User: The target is endoribonuclease YoeB from Lactobacillaceae: MSYKIILIKQAKKDLKKYRGTPYVNTINEILKTIHNNPYEPTNSFEKLMPPGDGYYSRRINIQDRIVYKINSEEKLVTIFSVKGHYK

The starting nanobody, numbered sequentially, is: QVQLQESGGGLVQAGGSLRLSCAASGSTLDFFDLDWDRQAPGKQRELVATITSDGSTNYADSVKGRFTISRDNAKNTVYLQMNSLKPEDTAVYYCNAFLMSDFGILKDYWGQGTQVTVSS

A model of the two together, with the target as the first chain:
């Protein structure tokens, strides 16, 4: 049971900043995990506050996380941004 | 699988011009964002110019008004026209093609680079 992934413009800009780094491979592993099961408890999977808003994150590196929202009814994940964890 | 091949680099005097080309094989570049980066000795690689799949362009401040990026989708090629060259433009110039696929896979292809040397 797989999920379709959509990226908003901000997420595309954020991800492009990793071009030419080893983190492209890490990001692709995370995206593959999200496609297969966005609730998979790997990559420091975290439900973000406030929990009712339905936002989740997964760690790319010590500073940065992919932030996404799951629509279980439509089997759709929307990726909103890549943000530093300490911000 | 995409392979990128840069050409057009060389030695040029300050104030001169060069046109870099980056030809792709293995897939069309139509949906890719295309960039030129450069790396001078002892410096980190920096973005010089970008042209998105829809044709929008953006430039580093250091090259605005002097450099022009363009794409020819029929030839599967991206260009960098470099005018009014300065010694500080001396670097290896790299072509990059970047795409987020519909399956959420990043495609990030790089050429091997072409040397540009600007003498005073």

Reply: All structures and binding outcomes here are computed, and none has been measured.

User: What do S101R, F103L and I105T do in the binder's CDR3?

Reply: Predicted binding is essentially unchanged, so the starting design remains the running best. These positions contribute little either way: R101 grazes the target's L7, L103 loses a faint touch on I5, and T105 brushes N28 and L31. The binder's M100 shifts from the target's L7 and L31 to K12.

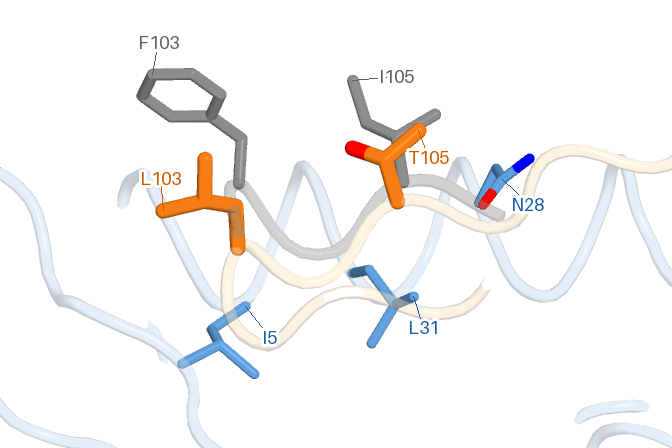
I105T and F103L near the target's I5, N28 and L31, with old side chains gray, new ones orange and target residues blue. Throughout, dashed lines are the polar contacts of just the one model drawn; only those that persist from model to model count as bonds in the text.

User: What about L106Q and D108L, also in CDR3?

Reply: This mutant is predicted to bind far worse, with no reliable placement. In the running best, L106 rests against the target's V24, I27 and N28, while D108 lies against R19 and V24 and hydrogen-bonds to the G20 backbone. Glutamine probably suits the greasy patch poorly, and leucine's side chain cannot hydrogen-bond.

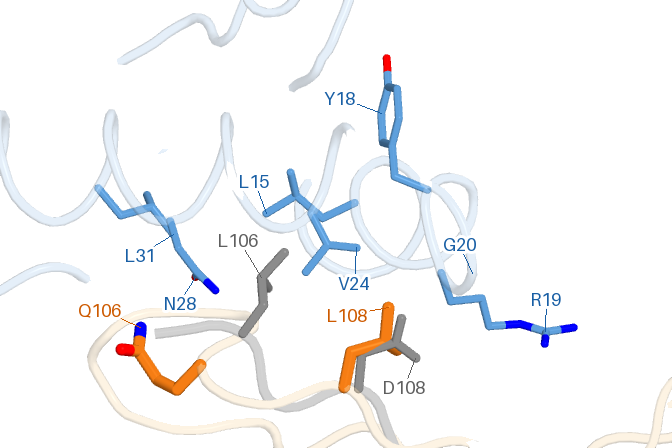
L106Q and D108L overlaid on the earlier pose, near the target's R19, G20, V24 and N28.

User: And F98Q, D102H and L106F in the same loop?

Reply: They give a predicted loss, and the binding geometry becomes uncertain. Glutamine removes the ring that F98 lays against the target's K16 and R19, and phenylalanine may be too bulky for L106's spot by V24. D102 only skims the target's I5. The replacements' separate effects are unknown.

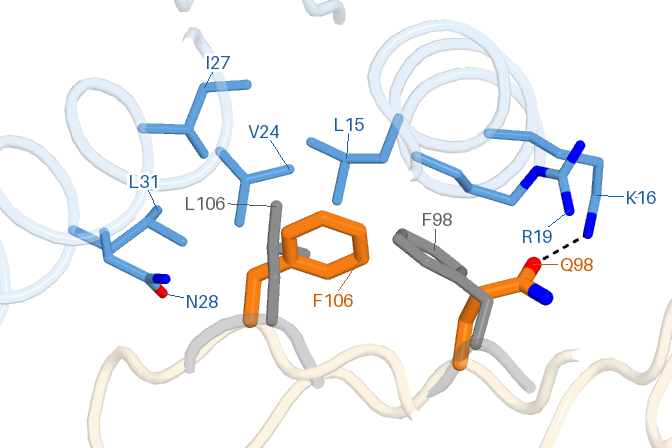
L106F and F98Q near the target's K16, R19, V24 and N28.

User: How do T28S in CDR1 and F98W in CDR3 fare?

Reply: They bring a large predicted gain, making this mutant the running best. W98 keeps phenylalanine's contacts with the target's K16 and R19 and also reaches L15 and V24, while framework R45 gains a hydrogen bond to the R19 backbone. The binder's position 28 makes no stable contact either way, so the broader ring is the likelier cause, though it is not tested alone.

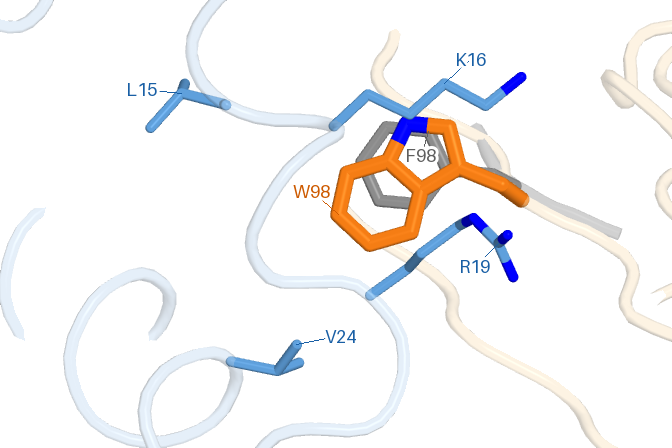
F98W beside the target's L15, K16, R19 and V24.

User: What happens with N96P and G104K in CDR3?

Reply: The pair is expected to reduce affinity sharply, and no dependable pose emerges. Proline cannot reproduce N96's hydrogen bond to the target's R19. G104 sits lightly against the target's I5, L7 and L31, nonpolar surroundings that may disfavor a long, charged lysine.

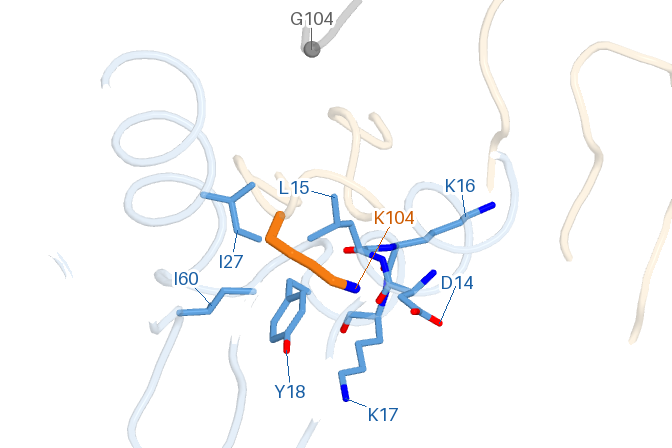
G104K overlaid on the earlier pose, with target residues including L15, K16 and I27.

User: How about T50Y in CDR2 with W98Y?

Reply: This is a much poorer predicted binder, whose position on the target is unresolved. Tyrosine may crowd the target's K16, to which T50 hydrogen-bonds. At 98 it stays aromatic but offers less surface than tryptophan for covering the target's L15, K16, R19 and V24.

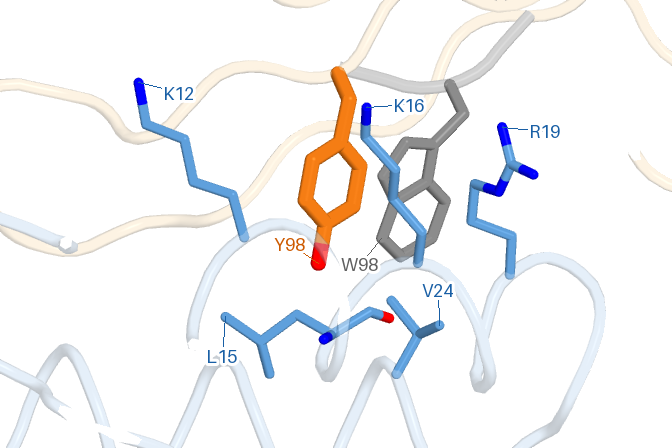
W98Y near the target's K12, L15, K16, R19 and V24.

User: What is the effect of S101N and L106S?

Reply: They are predicted to impair binding severely, leaving no trustworthy pose. S101 merely grazes the target's L7 and K12, whereas L106 presses against V24 and N28. Losing that nonpolar bulk to a small, polar serine is the more plausible problem.

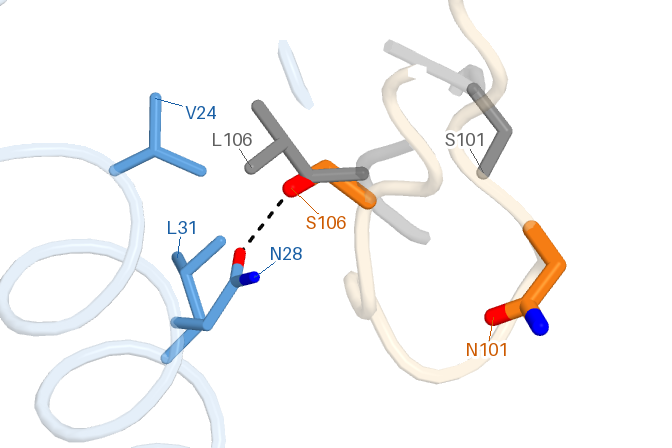
L106S and S101N, with the target's V24, N28 and L31.

User: And D102Q, F103L and D108S?

Reply: The predicted loss is large, and the complex cannot be placed with confidence. In the running best, D102 forms a salt bridge with the target's K12 and a backbone hydrogen bond with L7, and D108 contacts R19, G20 and V24. Removing both negative charges beside basic residues probably matters more than changing F103, which only brushes the target's I5 and L7.

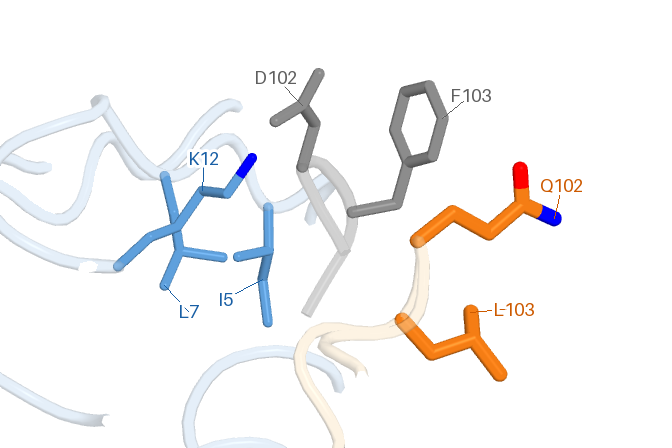
D102Q and F103L overlaid on the earlier pose, near the target's I5, L7 and K12.

User: What do D35Y in CDR1 and N96Y do?

Reply: The mutant is predicted to bind much worse and lacks a credible pose. D35 forms salt bridges with the target's K16 and R19, and N96 hydrogen-bonds to that same arginine. Tyrosines remove the charge pairing and probably crowd this polar cluster.

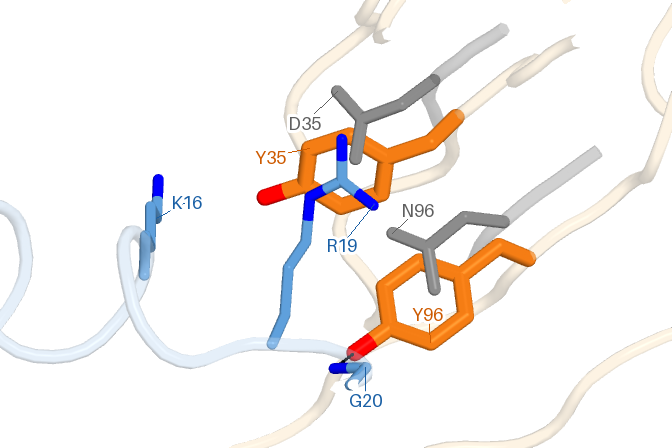
D35Y and N96Y near the target's K16, R19 and G20.

User: How do L99Y, I105Q and L106I in CDR3 compare?

Reply: They are predicted to improve binding, and this mutant becomes the running best. Where I105 has no lasting contact, Q105 lies against the target's N28 and hydrogen-bonds to its backbone. I106 keeps V24, reaches L31 and makes a backbone hydrogen bond to N28, suggesting that leucine-sized aliphatic side chains suit this patch. The binder's N96 also settles against the target's R19, while position 99 stays uninvolved. No single replacement can be credited.

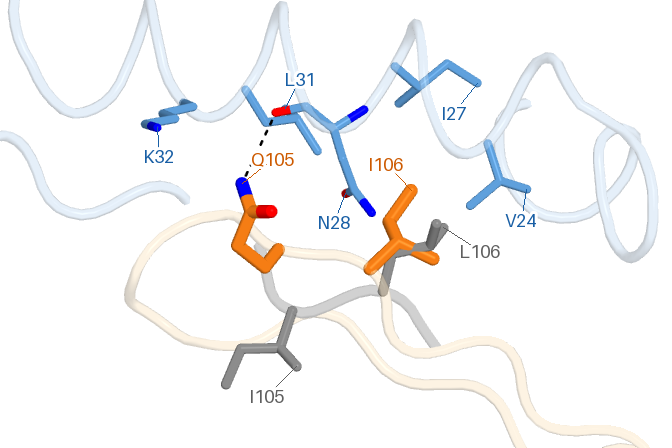
L106I and I105Q beside the target's V24, I27, N28 and L31.

User: What about M100F, F103S and G104P in that loop?

Reply: Together they are expected to enhance affinity, so they carry forward into the running best. F100 covers the target's I5, L7 and L31 as methionine does, but with a rigid ring. P104 turns glycine's faint touches into packing against I5, L31 and H35, and may stiffen the loop. The binder's I106 also reaches the target's L15. These changes apparently outweigh S103 giving up most of phenylalanine's contact with H35, and Q105 losing its hydrogen bond.

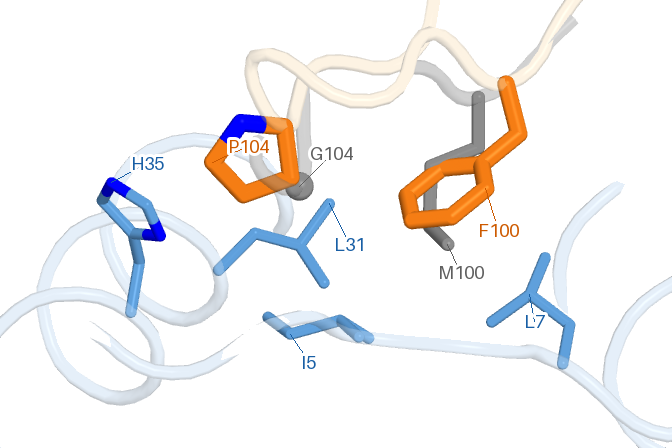
M100F and G104P against the target's I5, L7, L31 and H35.

User: What happens with T50I, N96D and P104R?

Reply: A steep predicted loss follows, with no settled pose. Arginine puts a long, charged side chain where P104 fits against the target's I5, L31 and H35. Aspartate could in principle pair with the target's R19, N96's partner, but might be repelled by the binder's D35 and D37, already bound there. T50 by now only grazes the target's K16.

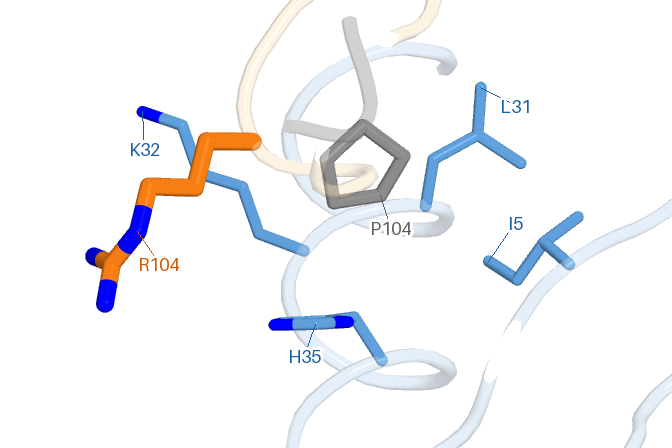
P104R near the target's I5, L31, K32 and H35.

User: And D33I in CDR1, with W98L and P104R?

Reply: This mutant is a far poorer predicted binder, with no convincing placement. Isoleucine cannot form D33's salt bridges to the target's K12 and K16. Leucine lacks the broad ring that W98 sets against K12, K16 and R19, and proline's packing is again removed. Any of these could be responsible.

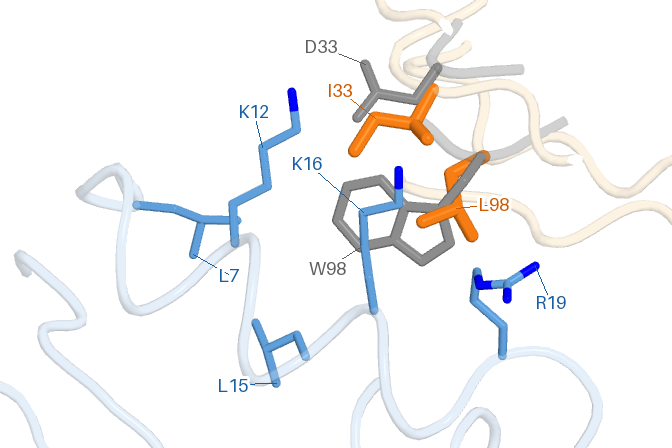
W98L and D33I overlaid on the earlier pose, near the target's K12, K16 and R19.

User: How do N96D and W98E fare?

Reply: They are predicted to impair binding greatly, and the pose is uncertain. Both add negative charge where N96 meets the target's R19 and W98 meets K12, K16 and R19. Charge alone seems unable to substitute for tryptophan's packing, particularly with binder aspartates already serving those residues.

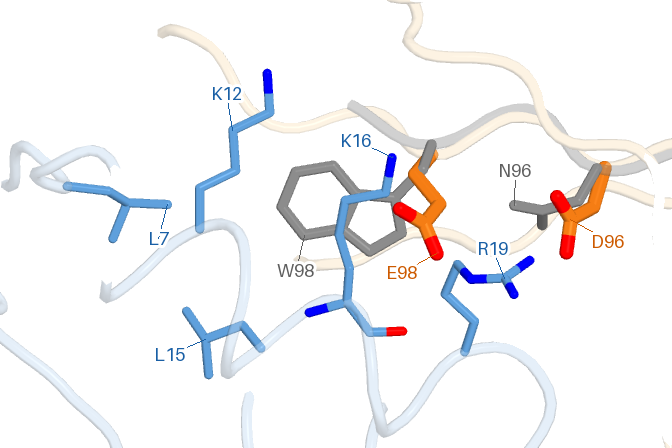
W98E and N96D overlaid on the earlier pose, near the target's K12, K16 and R19.

User: What about D33N, D35L and S103N?

Reply: Affinity is expected to fall a long way, and no pose is well supported. S103 only skims the target's H35, so suspicion falls on neutralizing the aspartates that pair with K12, K16 and R19. Asparagine preserves aspartate's size but cannot make a salt bridge.

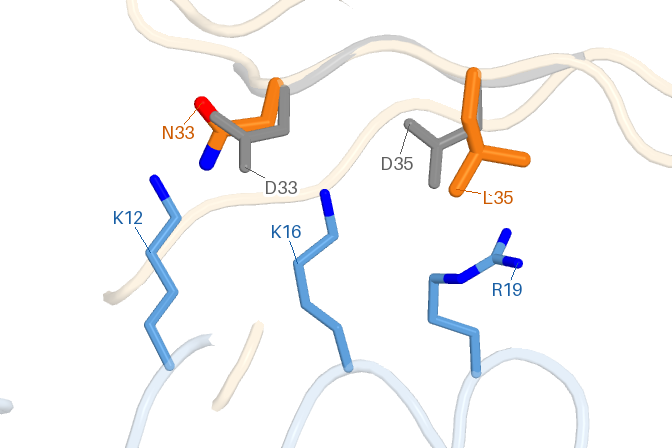
D35L and D33N near the target's K12, K16 and R19.

User: And D33A, D35P and S103P?

Reply: The mutant is predicted to bind far worse. A33 just brushes the target's K16 and P35 still rests on R19, but their salt bridges are gone, which probably drives the loss. P103 no longer reaches the target's H35. The binder's W98 trades K12 for V24, and F100 and P104 both lose the target's L31.

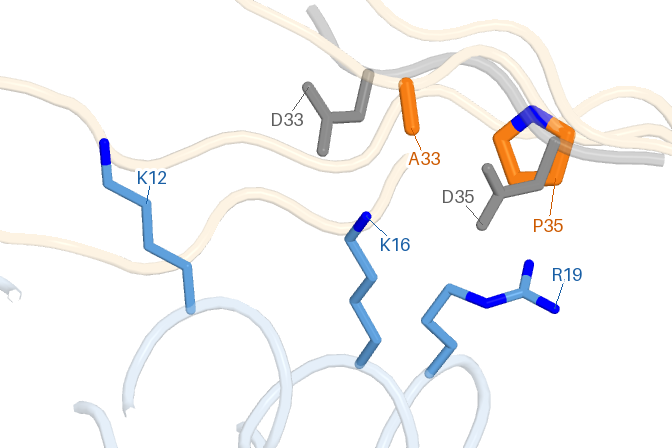
D35P and D33A beside the target's K12, K16 and R19.

User: What do D33E and F100L do?

Reply: They cause a large predicted loss. The longer E33 keeps the salt bridge to the target's K12 but loses K16, and L100 keeps I5 and L7 but loses L31. Binder residues L47 and T50 now pack against K16, while R45 loses its bond to R19 and D108 its contact with V24. Shape seems to matter even when chemistry is conserved.

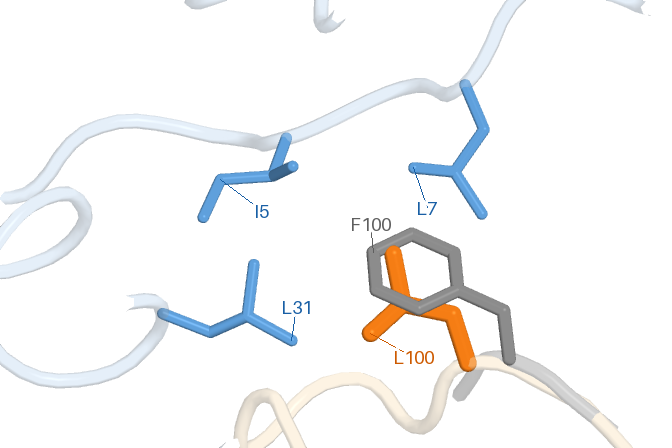
F100L beside the target's I5, L7 and L31.

User: Which design is best overall?

Reply: The design carrying T28S, F98W, L99Y, M100F, F103S, G104P, I105Q and L106I is predicted to bind far better than the start, with a confidently modelled interface: QVQLQESGGGLVQAGGSLRLSCAASGSSLDFFDLDWDRQAPGKQRELVATITSDGSTNYADSVKGRFTISRDNAKNTVYLQMNSLKPEDTAVYYCNAWYFSDSPQIKDYWGQGTQVTVSS

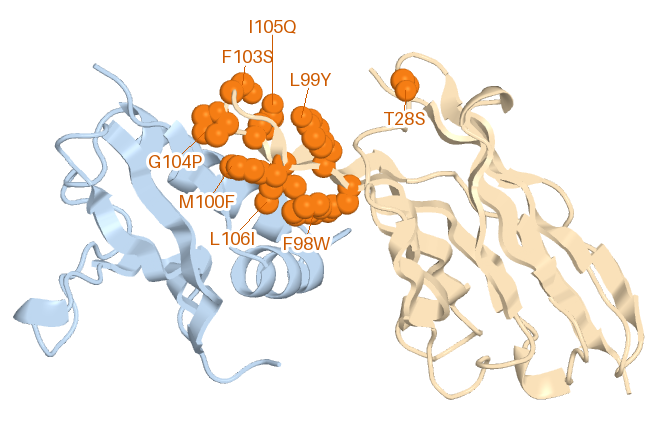
The final complex, with the target pale blue, the binder pale orange and side chains differing from the start as orange spheres.

User: What does this target want from a binder?

Reply: Against the target's basic K12, K16 and R19, the predictions favor aspartates at binder positions 33 and 35, asparagine at 96 and a broad tryptophan ring at 98. D108 holds the neighboring R19, G20 and V24, supported by framework D37, R45 and W110, which no mutant varies.

Against the target's largely nonpolar I5, L7, L15 and L31, they favor phenylalanine at 100, compact proline at 104 and isoleucine at 106, with Q105 resting on the target's N28.

They disfavor removing those aspartates, adding acid at 96 or 98, shrinking the ring at 98, long basic side chains at 104, and polar or aromatic ones at 106. Because every mutant combines replacements, these individual preferences remain inferences.